Client: Which surface does this antibody Fv cover on its target, a bacterial RelE/ParE family toxin from a type II toxin-antitoxin system?

Target: MAYKIEWDIRAYRELKEINNKDAVRILNAVNKLYKQPYVSGEPLEGKFKGKYRMRVGDYRVIYWVKEDEKTVYIISVGHRKDIYR

Starting binder: VH: QVQLQESGPGLVKPSETLSLTCTVSGGSVSGSSWSWIRQPPGKGLEWIGYILYSGSTYYNPSLKSRVTISVDTAKNQFSLNLNSVTAADTAVYYCARDFIIYISGGGPLIYMDVWGQGTPVTVSS VL: DIVMTQSPLSLPVTPGEPASMSCRSSQSSVYSDGYNDFDWYLQKPGQSPQLLIYLRYIIYSGVSDRFSGSGSGTNFTLKISRVEAEDVGVYYCMQSIQDPVTFGPGTKVDIK

Modelled complex:
Amino acid sequence: MAYKIEWDIRAYRELKEINNKDAVRILNAVNKLYKQPYVSGEPLEGKFKGKYRMRVGDYRVIYWVKEDEKTVYIISVGHRKDIYR
Amino acid sequence: QVQLQESGPGLVKPSETLSLTCTVSGGSVSGSSWSWIRQPPGKGLEWIGYILYSGSTYYNPSLKSRVTISVDTAKNQFSLNLNSVTAADTAVYYCARDFIIYISGGGPLIYMDVWGQGTPVTVSS
Amino acid sequence: DIVMTQSPLSLPVTPGEPASMSCRSSQSSVYSDGYNDFDWYLQKPGQSPQLLIYLRYIIYSGVSDRFSGSGSGTNFTLKISRVEAEDVGVYYCMQSIQDPVTFGPGTKVDIK
């Protein structure tokens, strides 16, 4: 069962500010979410309950799995100490 | 890994339908979005349309009334039909795998990351 | 339709030297937030096009890091830091943000 990957515009802009090598690694990791988004990342707690985090080197990808639409929504991408949302 | 090969007749008569098939190997036709692109002799590239993994199709408005793109999952193929051809449809036809990024509130960004070798088609009496 | 233009249309190069080419769209995306990203394809003589750079600056897998992309707004640049003989071909820019997908006319790169 495949999921659609959809980017929040701000997450997309964040990706474009990352150096080439790390951006490629992030894109490759995000694209793999189409198969098993619940396995590839960790569920978050507290104010971020219902969202997931995937680690890619020094970067973190925050995403939401909207199961009823079969969509992984990429909320933010950032360095581990700078991630906001 | 994923490889694409176009097939179909190289010569088509005016007013007839051009039918091309792209065979996918090393991957599943069901797992991706697929594009058709053409290149008239000595000219640049013209996007024809794509079919999404959902089955939804999008066609270049200049060709929309004449174009159909479809998928055959049993044969692991996708196809192009272009009706009522004229000499202007003479071109090399390419199939391609799309890499798609969907942006909320916008249209999809599409990159054609795997291309077939191309198949020349001449429309002539 | 967004019209893509490229400059120069013909670019003679010497191996070992840098090369640069540009791409311009007829207007910005309808999305006013600067969401204009071009992609670059190379068509070597007798071959099908191949993806070089997407999202403006990201080098596709297997493509040499001698290639780099940059730009903003409606103007984008592809650079080759050191030209090699295998870089000969026609370079096309492309946009897919607004339907229909459109390509530039190409920059033909040849050895002097």

Consultant: It covers a strand spanning K4 to W7 and a neighbouring helical face carrying Y12, K16, V24 and L27. All structures and binding effects here are inferred by computation, not observed. Binder residues are marked HC for heavy chain or LC for light chain, and unmarked residues are the target's. Numbering runs sequentially along each chain.

Client: Hypothetically, would HC Y111->K leave this antibody worse at binding the target, or better?

Consultant: Much worse, by prediction. This CDR-H3 tyrosine has no stable contact with the target, yet with lysine the binder cannot be placed reliably. The contacts don't explain it, though the ring may support the loop. The starting design remains the parent, the best so far and the base for the next candidate.

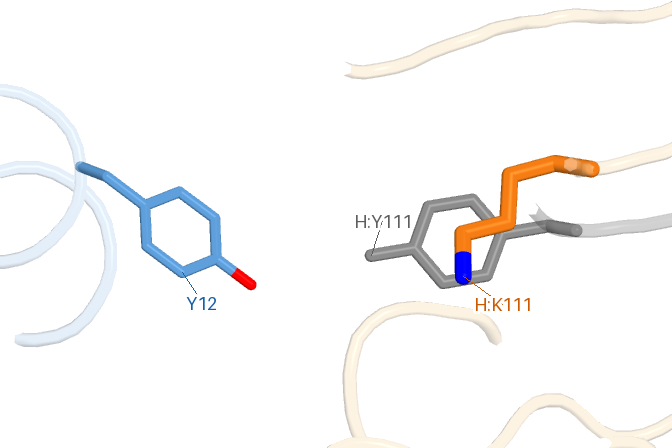
HC Y111->K is shown near target Y12, with the old side chain gray, the new one orange and the target residue blue. Throughout, dashed lines are the polar contacts of just the one model drawn; the text counts only contacts that most of the models share.

Client: Is HC I103->G + LC R56->W a stronger or weaker binder than the parent?

Consultant: Far weaker, as modelled. HC I103 rests against I9 and Y12, while LC R56 sits near the similarly charged K16. The new contacts are uncertain. Any relief of repulsion may be outweighed by lost hydrophobic packing or by tryptophan's bulk.

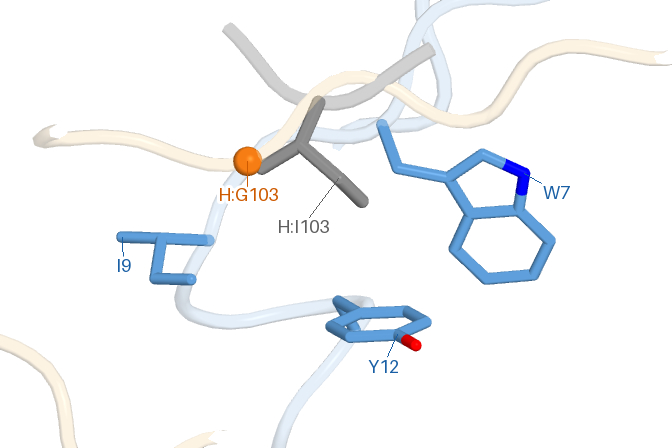
HC I103->G is shown with target W7, I9 and Y12.

Client: Could you say whether HC Y102->R + LC D37->Y is favourable?

Consultant: No, it is predicted to be very unfavourable, with no dependable binding geometry. HC Y102 lies along K4, I5 and E6, where arginine might be repelled by the lysine. LC D37 hydrogen-bonds to Y12 and forms a salt bridge with K16, which uncharged tyrosine cannot replace.

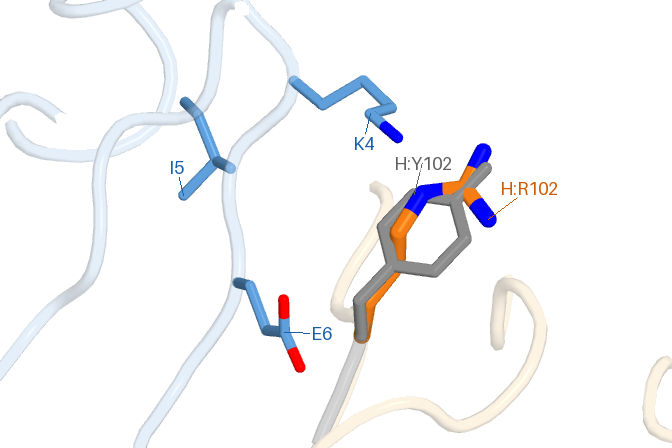
HC Y102->R is shown with target K4, I5 and E6.

Client: How would binding shift with HC I103->L + LC Y57->L?

Consultant: It is expected to weaken. In the parent, LC Y57 in CDR-L2 hydrogen-bonds to the backbone of L15, K16 and I18, which a leucine side chain cannot do. At HC 103, different branching may fit I9 and Y12 less well. The new arrangement is unclear, and neither substitution can be singled out.

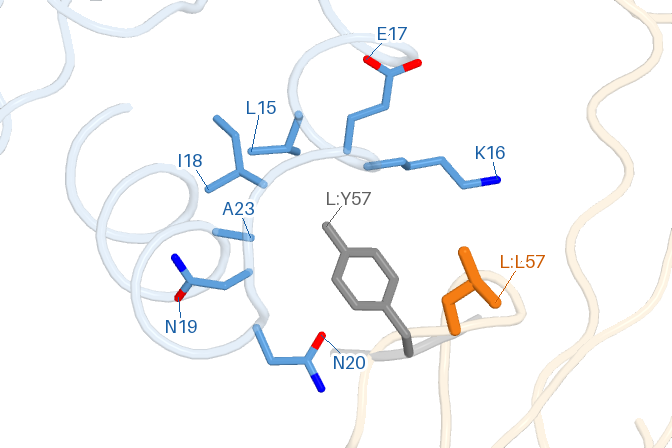
LC Y57->L is shown with target L15 through N20 and A23.

Client: Does HC F99->T + LC G34->D + LC D37->Y + LC I58->V help or hurt?

Consultant: It hurts predicted binding badly, leaving no trustworthy complex. Smaller side chains replace HC F99 against N31 and LC I58 against V24. The acid at LC 37 is removed again, and adding one at LC 34, which grazes K16 in the parent, does not rescue the combination.

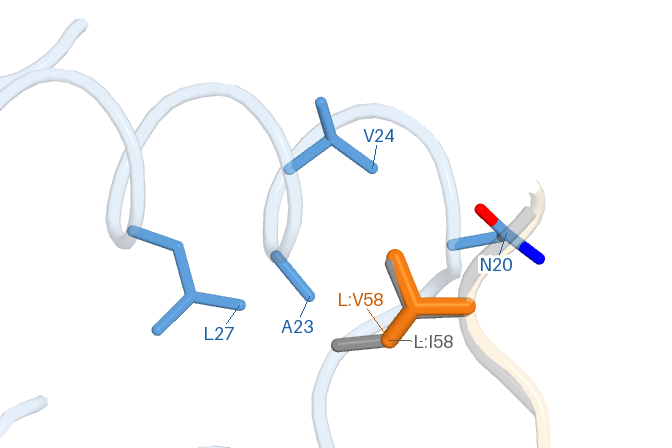
LC I58->V is laid onto the parent's pose beside target N20, A23, V24 and L27.

Client: Would the antibody be worse or better at binding the target with HC I101->Y + HC Y102->E?

Consultant: Much worse, according to the prediction, and the binder's position is in doubt. HC I101 fits against W7 and L27, where tyrosine may be too large. Glutamate at HC 102 could in principle attract K4, but it gives up the ring covering the strand.

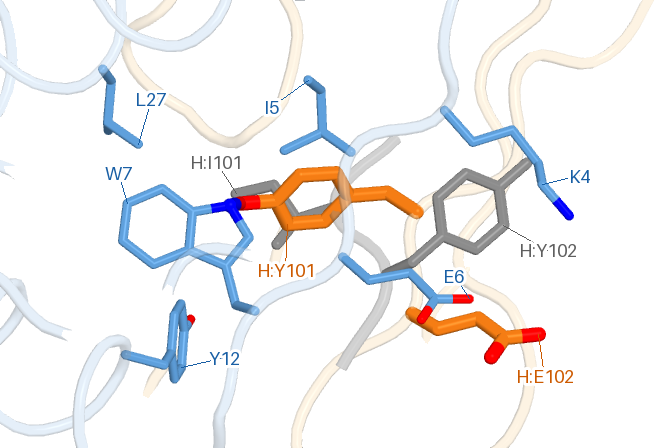
HC I101->Y + HC Y102->E is shown with target K4 through W7, Y12 and L27.

Client: Is HC Y53->D + LC Y57->A stronger or weaker than the parent?

Consultant: Neither, it is modelled about on par, so the parent stays. HC 53 in CDR-H2 loses its contact with K4. Alanine at LC 57 gives up the tyrosine's bonds to the target backbone but keeps its own backbone bond to N20. Both rings seem more dispensable than their contacts suggest.

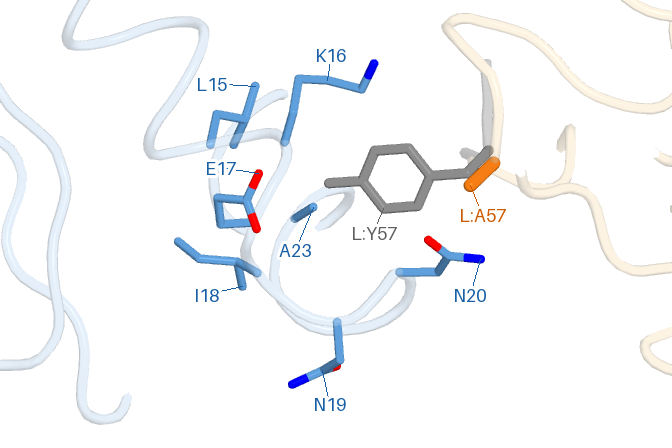
LC Y57->A is shown with target L15 through N20 and A23.

Client: Is HC F99->I + LC D33->P + LC Y35->S + LC D37->E a favourable change?

Consultant: No, it is computed to be unfavourable, with the new contacts unresolved. In CDR-L1, it removes the charge that pairs LC D33 with R13 and the LC Y35 ring that meets I9 and Y12. Proline may also distort the loop. LC 37 stays acidic and HC 99 hydrophobic, but their effects cannot be separated from the rest.

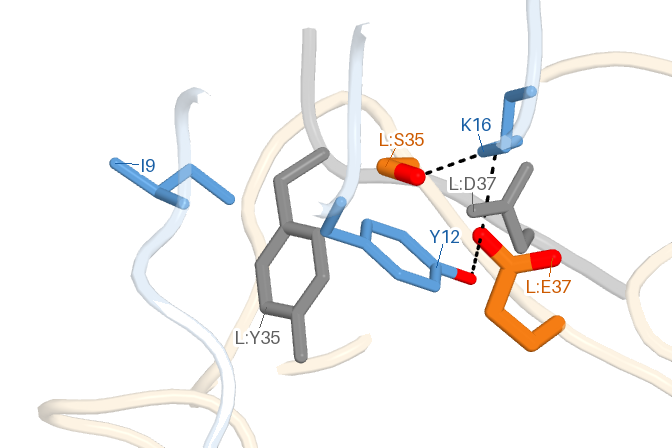
LC D37->E + LC Y35->S is shown with target I9, Y12 and K16.

Client: How would binding shift with HC Y53->I + HC Y102->F + LC D33->I + LC Y35->N?

Consultant: It would likely weaken, the prediction says, and no clear placement emerges. Phenylalanine preserves a ring for the strand, and isoleucine replaces the one beside K4. As in the previous candidate, CDR-L1 loses its partner for R13 and its aromatic cover for I9 and Y12, a plausible shared cause.

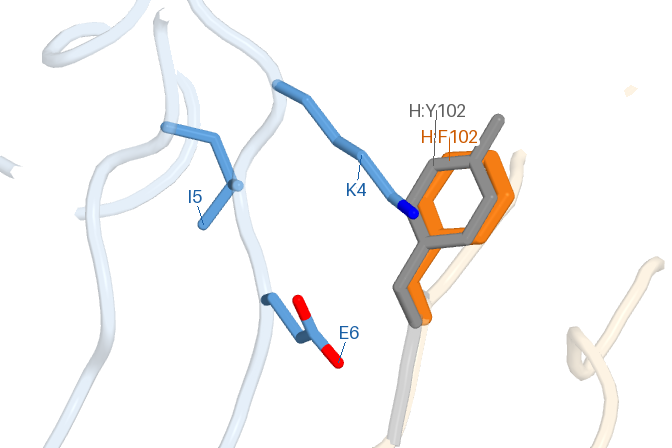
HC Y102->F is shown with target K4, I5 and E6.

Client: Does HC I101->W + HC S104->M + LC D37->Y + LC L55->N help or hurt?

Consultant: It hurts greatly in the model, which offers no reliable interface. Larger side chains may crowd HC 101 against W7 and L27, and HC 104 against E6 and Y73. The candidate also removes the acid facing K16 and makes LC 55, which leans on Y12, polar.

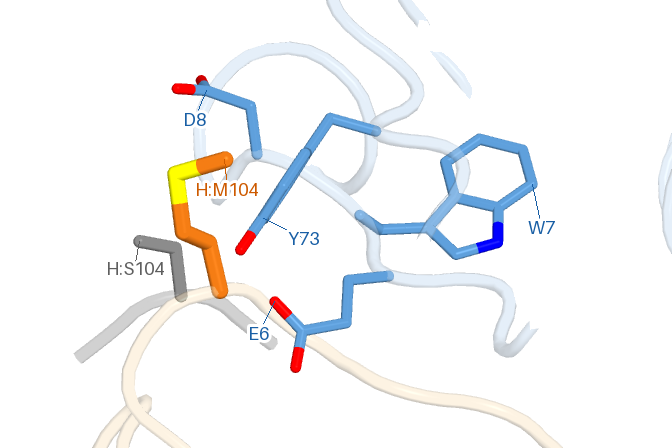
HC S104->M is shown with target E6, W7, D8 and Y73.

Client: Would HC S54->D leave the binder better or worse?

Consultant: Worse, as predicted. This CDR-H2 serine has no lasting contact with the target, and the aspartate variant has no well-defined placement, so the contacts offer no explanation.

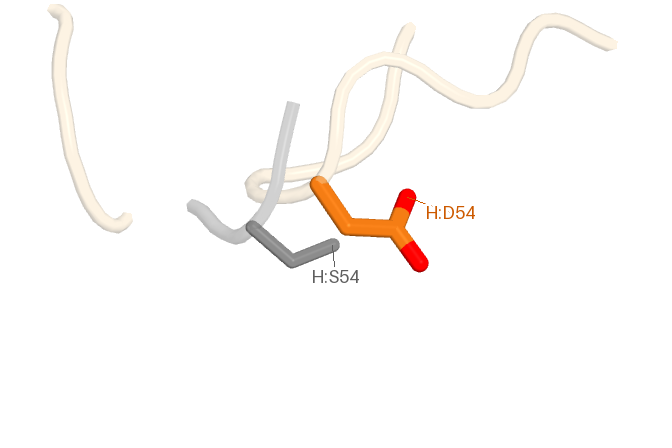
HC S54->D is shown with no target residue close enough to draw.

Client: Is HC Y53->S + LC I58->F stronger or weaker than the parent?

Consultant: Stronger, by prediction, and it becomes the parent. Where LC I58 meets V24, phenylalanine reaches L15, K16, A23, V24 and L27. HC 53 trades packing on K4 for a faint touch on A2, and LC D33 stops packing against R13. Broader cover of a largely hydrophobic patch probably helps, though the two substitutions are not separated.

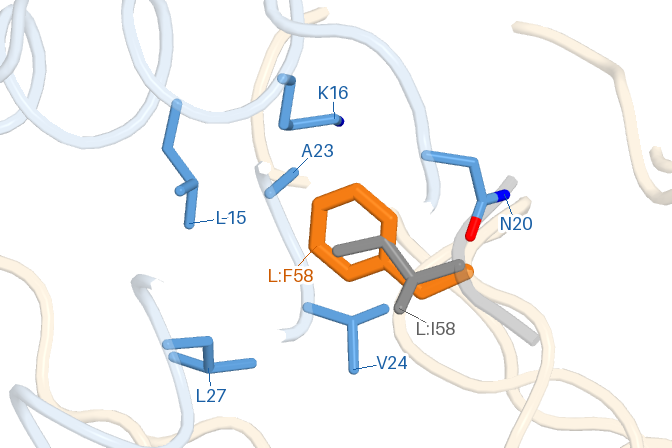
LC I58->F is shown with target L15, K16, N20, A23, V24 and L27.

Client: Could you say whether HC S30->A + HC L109->N is favourable?

Consultant: No, it is predicted to be unfavourable and is dropped. HC 30 makes no stable contact in either form. HC L109 lies against Y12 and asparagine loses that contact, suggesting that nonpolar cover for the ring is useful in this parent.

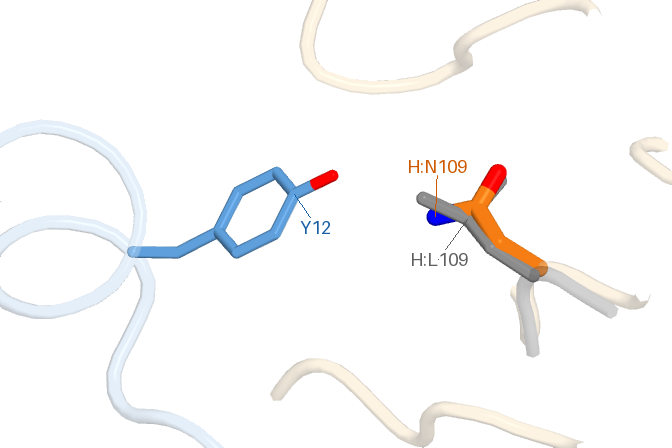
HC L109->N is shown with target Y12.

Client: How would binding shift with LC L55->I?

Consultant: It is expected to weaken sharply. The leucine only brushes Y12, K16 and L27, yet with isoleucine the binding geometry becomes uncertain. Such light contacts hardly explain the loss. Branching nearer the backbone may disturb CDR-L2.

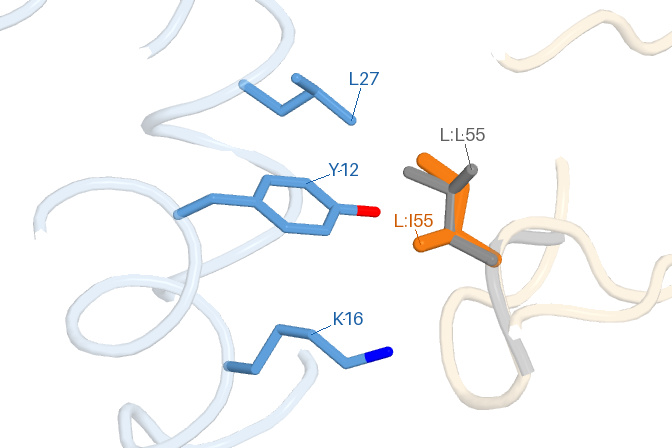
LC L55->I is shown with target Y12, K16 and L27.

Client: Does HC Y111->W + LC L55->Y help or hurt?

Consultant: It hurts severely, as computed, and gives no credible arrangement. In this parent HC Y111 hydrogen-bonds to N31, which tryptophan may be unable to reproduce. Tyrosine may also be too bulky at LC 55, beside Y12, K16 and L27.

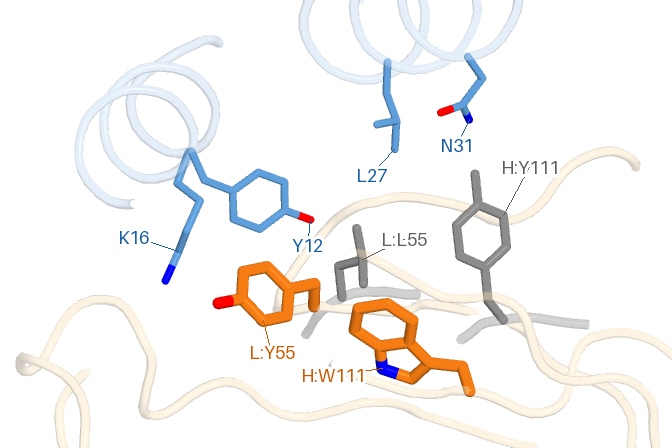
LC L55->Y + HC Y111->W is shown with target Y12, K16, L27 and N31.

Client: Hypothetically, would a candidate with HC F99->K be worse at binding the target, or better?

Consultant: Better, in the prediction, so it is carried forward. The phenylalanine rests on N31, whereas lysine has no persistent target contact. Elsewhere, LC Y31 gains packing on I9 and LC Y35 on R13, while LC Y54 loses L27 and LC F58 loses L15 and L27. The benefit may come from this resettling, but no direct contact explains it.

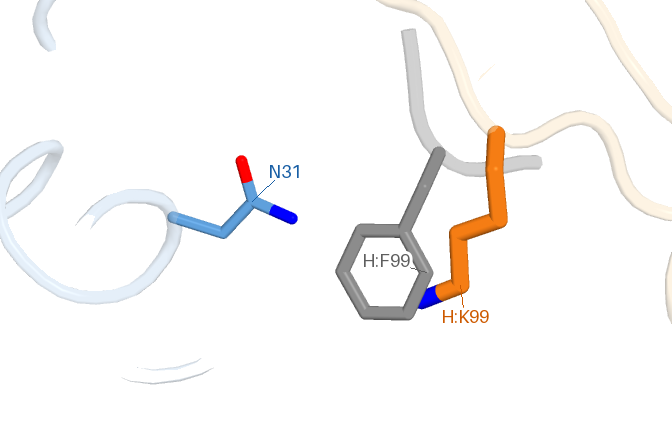
HC F99->K is shown with target N31.

Client: Is HC G106->Q + LC D37->E stronger or weaker than that parent?

Consultant: Stronger, as modelled, and both substitutions stay. Glutamate keeps the hydrogen bond to Y12 and the salt bridge to K16, perhaps at a more comfortable reach. HC Q106 adds a glancing contact with I9. Meanwhile HC L109 leaves Y12, LC Y31 leaves I9, and LC D33 loses its bridge to R13, so those contacts appear optional here. Either substitution could supply the gain.

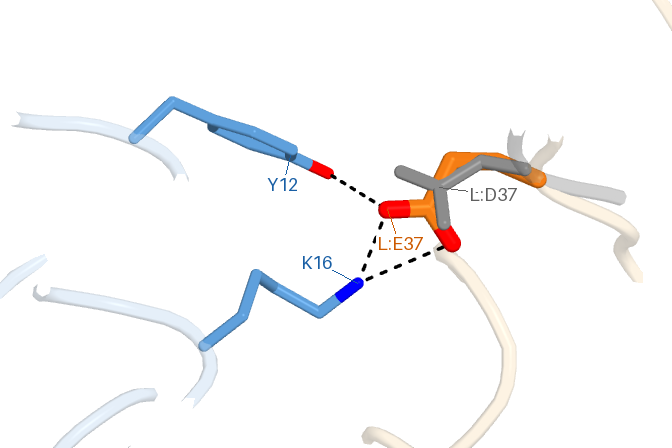
LC D37->E is shown with target Y12 and K16.

Client: Is HC G31->L + HC Y102->W + LC Y57->S + LC I59->R a favourable change?

Consultant: Yes, it is predicted to be favourable and becomes the parent. Tryptophan keeps the backbone bond to W7 and extends packing from K4 and E6 to I5. Serine at LC 57 gives up K16 but adds a hydrogen bond to N20, which LC F58 now also contacts. HC L31 skims A2, and LC 59 loses its faint touch on N20. A broader ring and a small polar partner for N20 plausibly help, but neither is isolated.

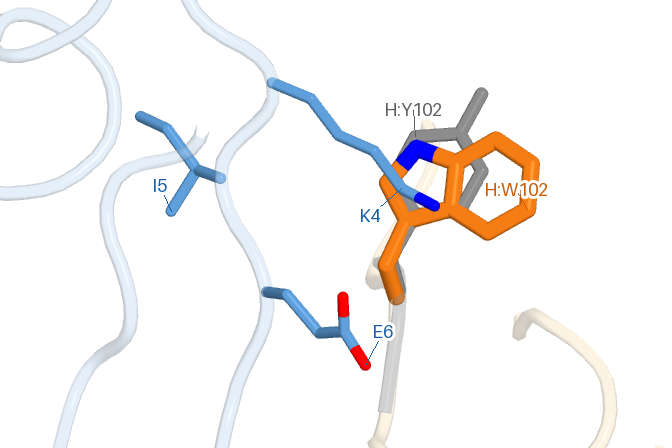
HC Y102->W is shown with target K4, I5 and E6.

Client: Which design is best overall?

Consultant: This latest parent, predicted to bind far better than the start, with a confidently modelled interface. It carries HC G31->L + HC Y53->S + HC F99->K + HC Y102->W + HC G106->Q + LC D37->E + LC Y57->S + LC I58->F + LC I59->R.

Final binder: VH: QVQLQESGPGLVKPSETLSLTCTVSGGSVSLSSWSWIRQPPGKGLEWIGYILSSGSTYYNPSLKSRVTISVDTAKNQFSLNLNSVTAADTAVYYCARDKIIWISGQGPLIYMDVWGQGTPVTVSS VL: DIVMTQSPLSLPVTPGEPASMSCRSSQSSVYSDGYNEFDWYLQKPGQSPQLLIYLRSFRYSGVSDRFSGSGSGTNFTLKISRVEAEDVGVYYCMQSIQDPVTFGPGTKVDIK

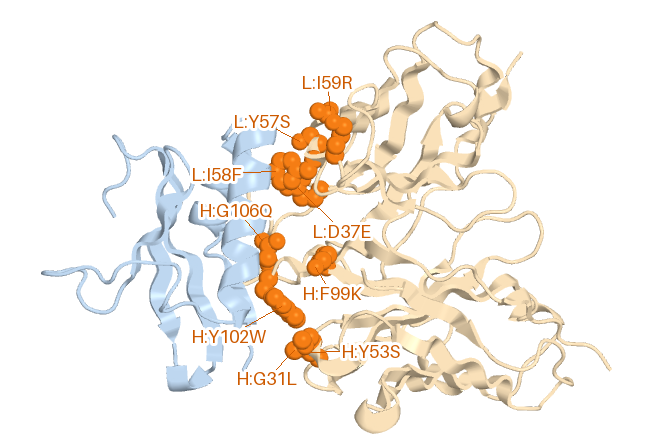
The whole final complex shows the target in pale blue, the binder in pale orange and side chains that differ from the start as orange spheres.

Client: What does this target want from a binder?

Consultant: The predictions favour a CDR-H3 that pairs with the target strand through backbone bonds from HC 102 and HC 104 to W7. The best design has a broad aromatic at HC 102, a small serine at HC 104 bonding to E6, and isoleucines at HC 101 and HC 103 covering I9, Y12 and L27. On the helices, the predictions favour an acid at LC 37 for Y12 and K16, and phenylalanine at LC 58 over A23, V24 and L27. LC 57 can be small and polar beside N20, and lysine is preferred to phenylalanine at HC 99.

They disfavour isoleucine at LC 55, lysine at HC 111 and aspartate at HC 54, although the original residues make little direct contact. With less certainty, because the evidence comes from combined substitutions, they also argue against large rings at HC 101, charges at HC 102, replacing HC I103 or LC Y35, and tyrosine in place of the acid at LC 37.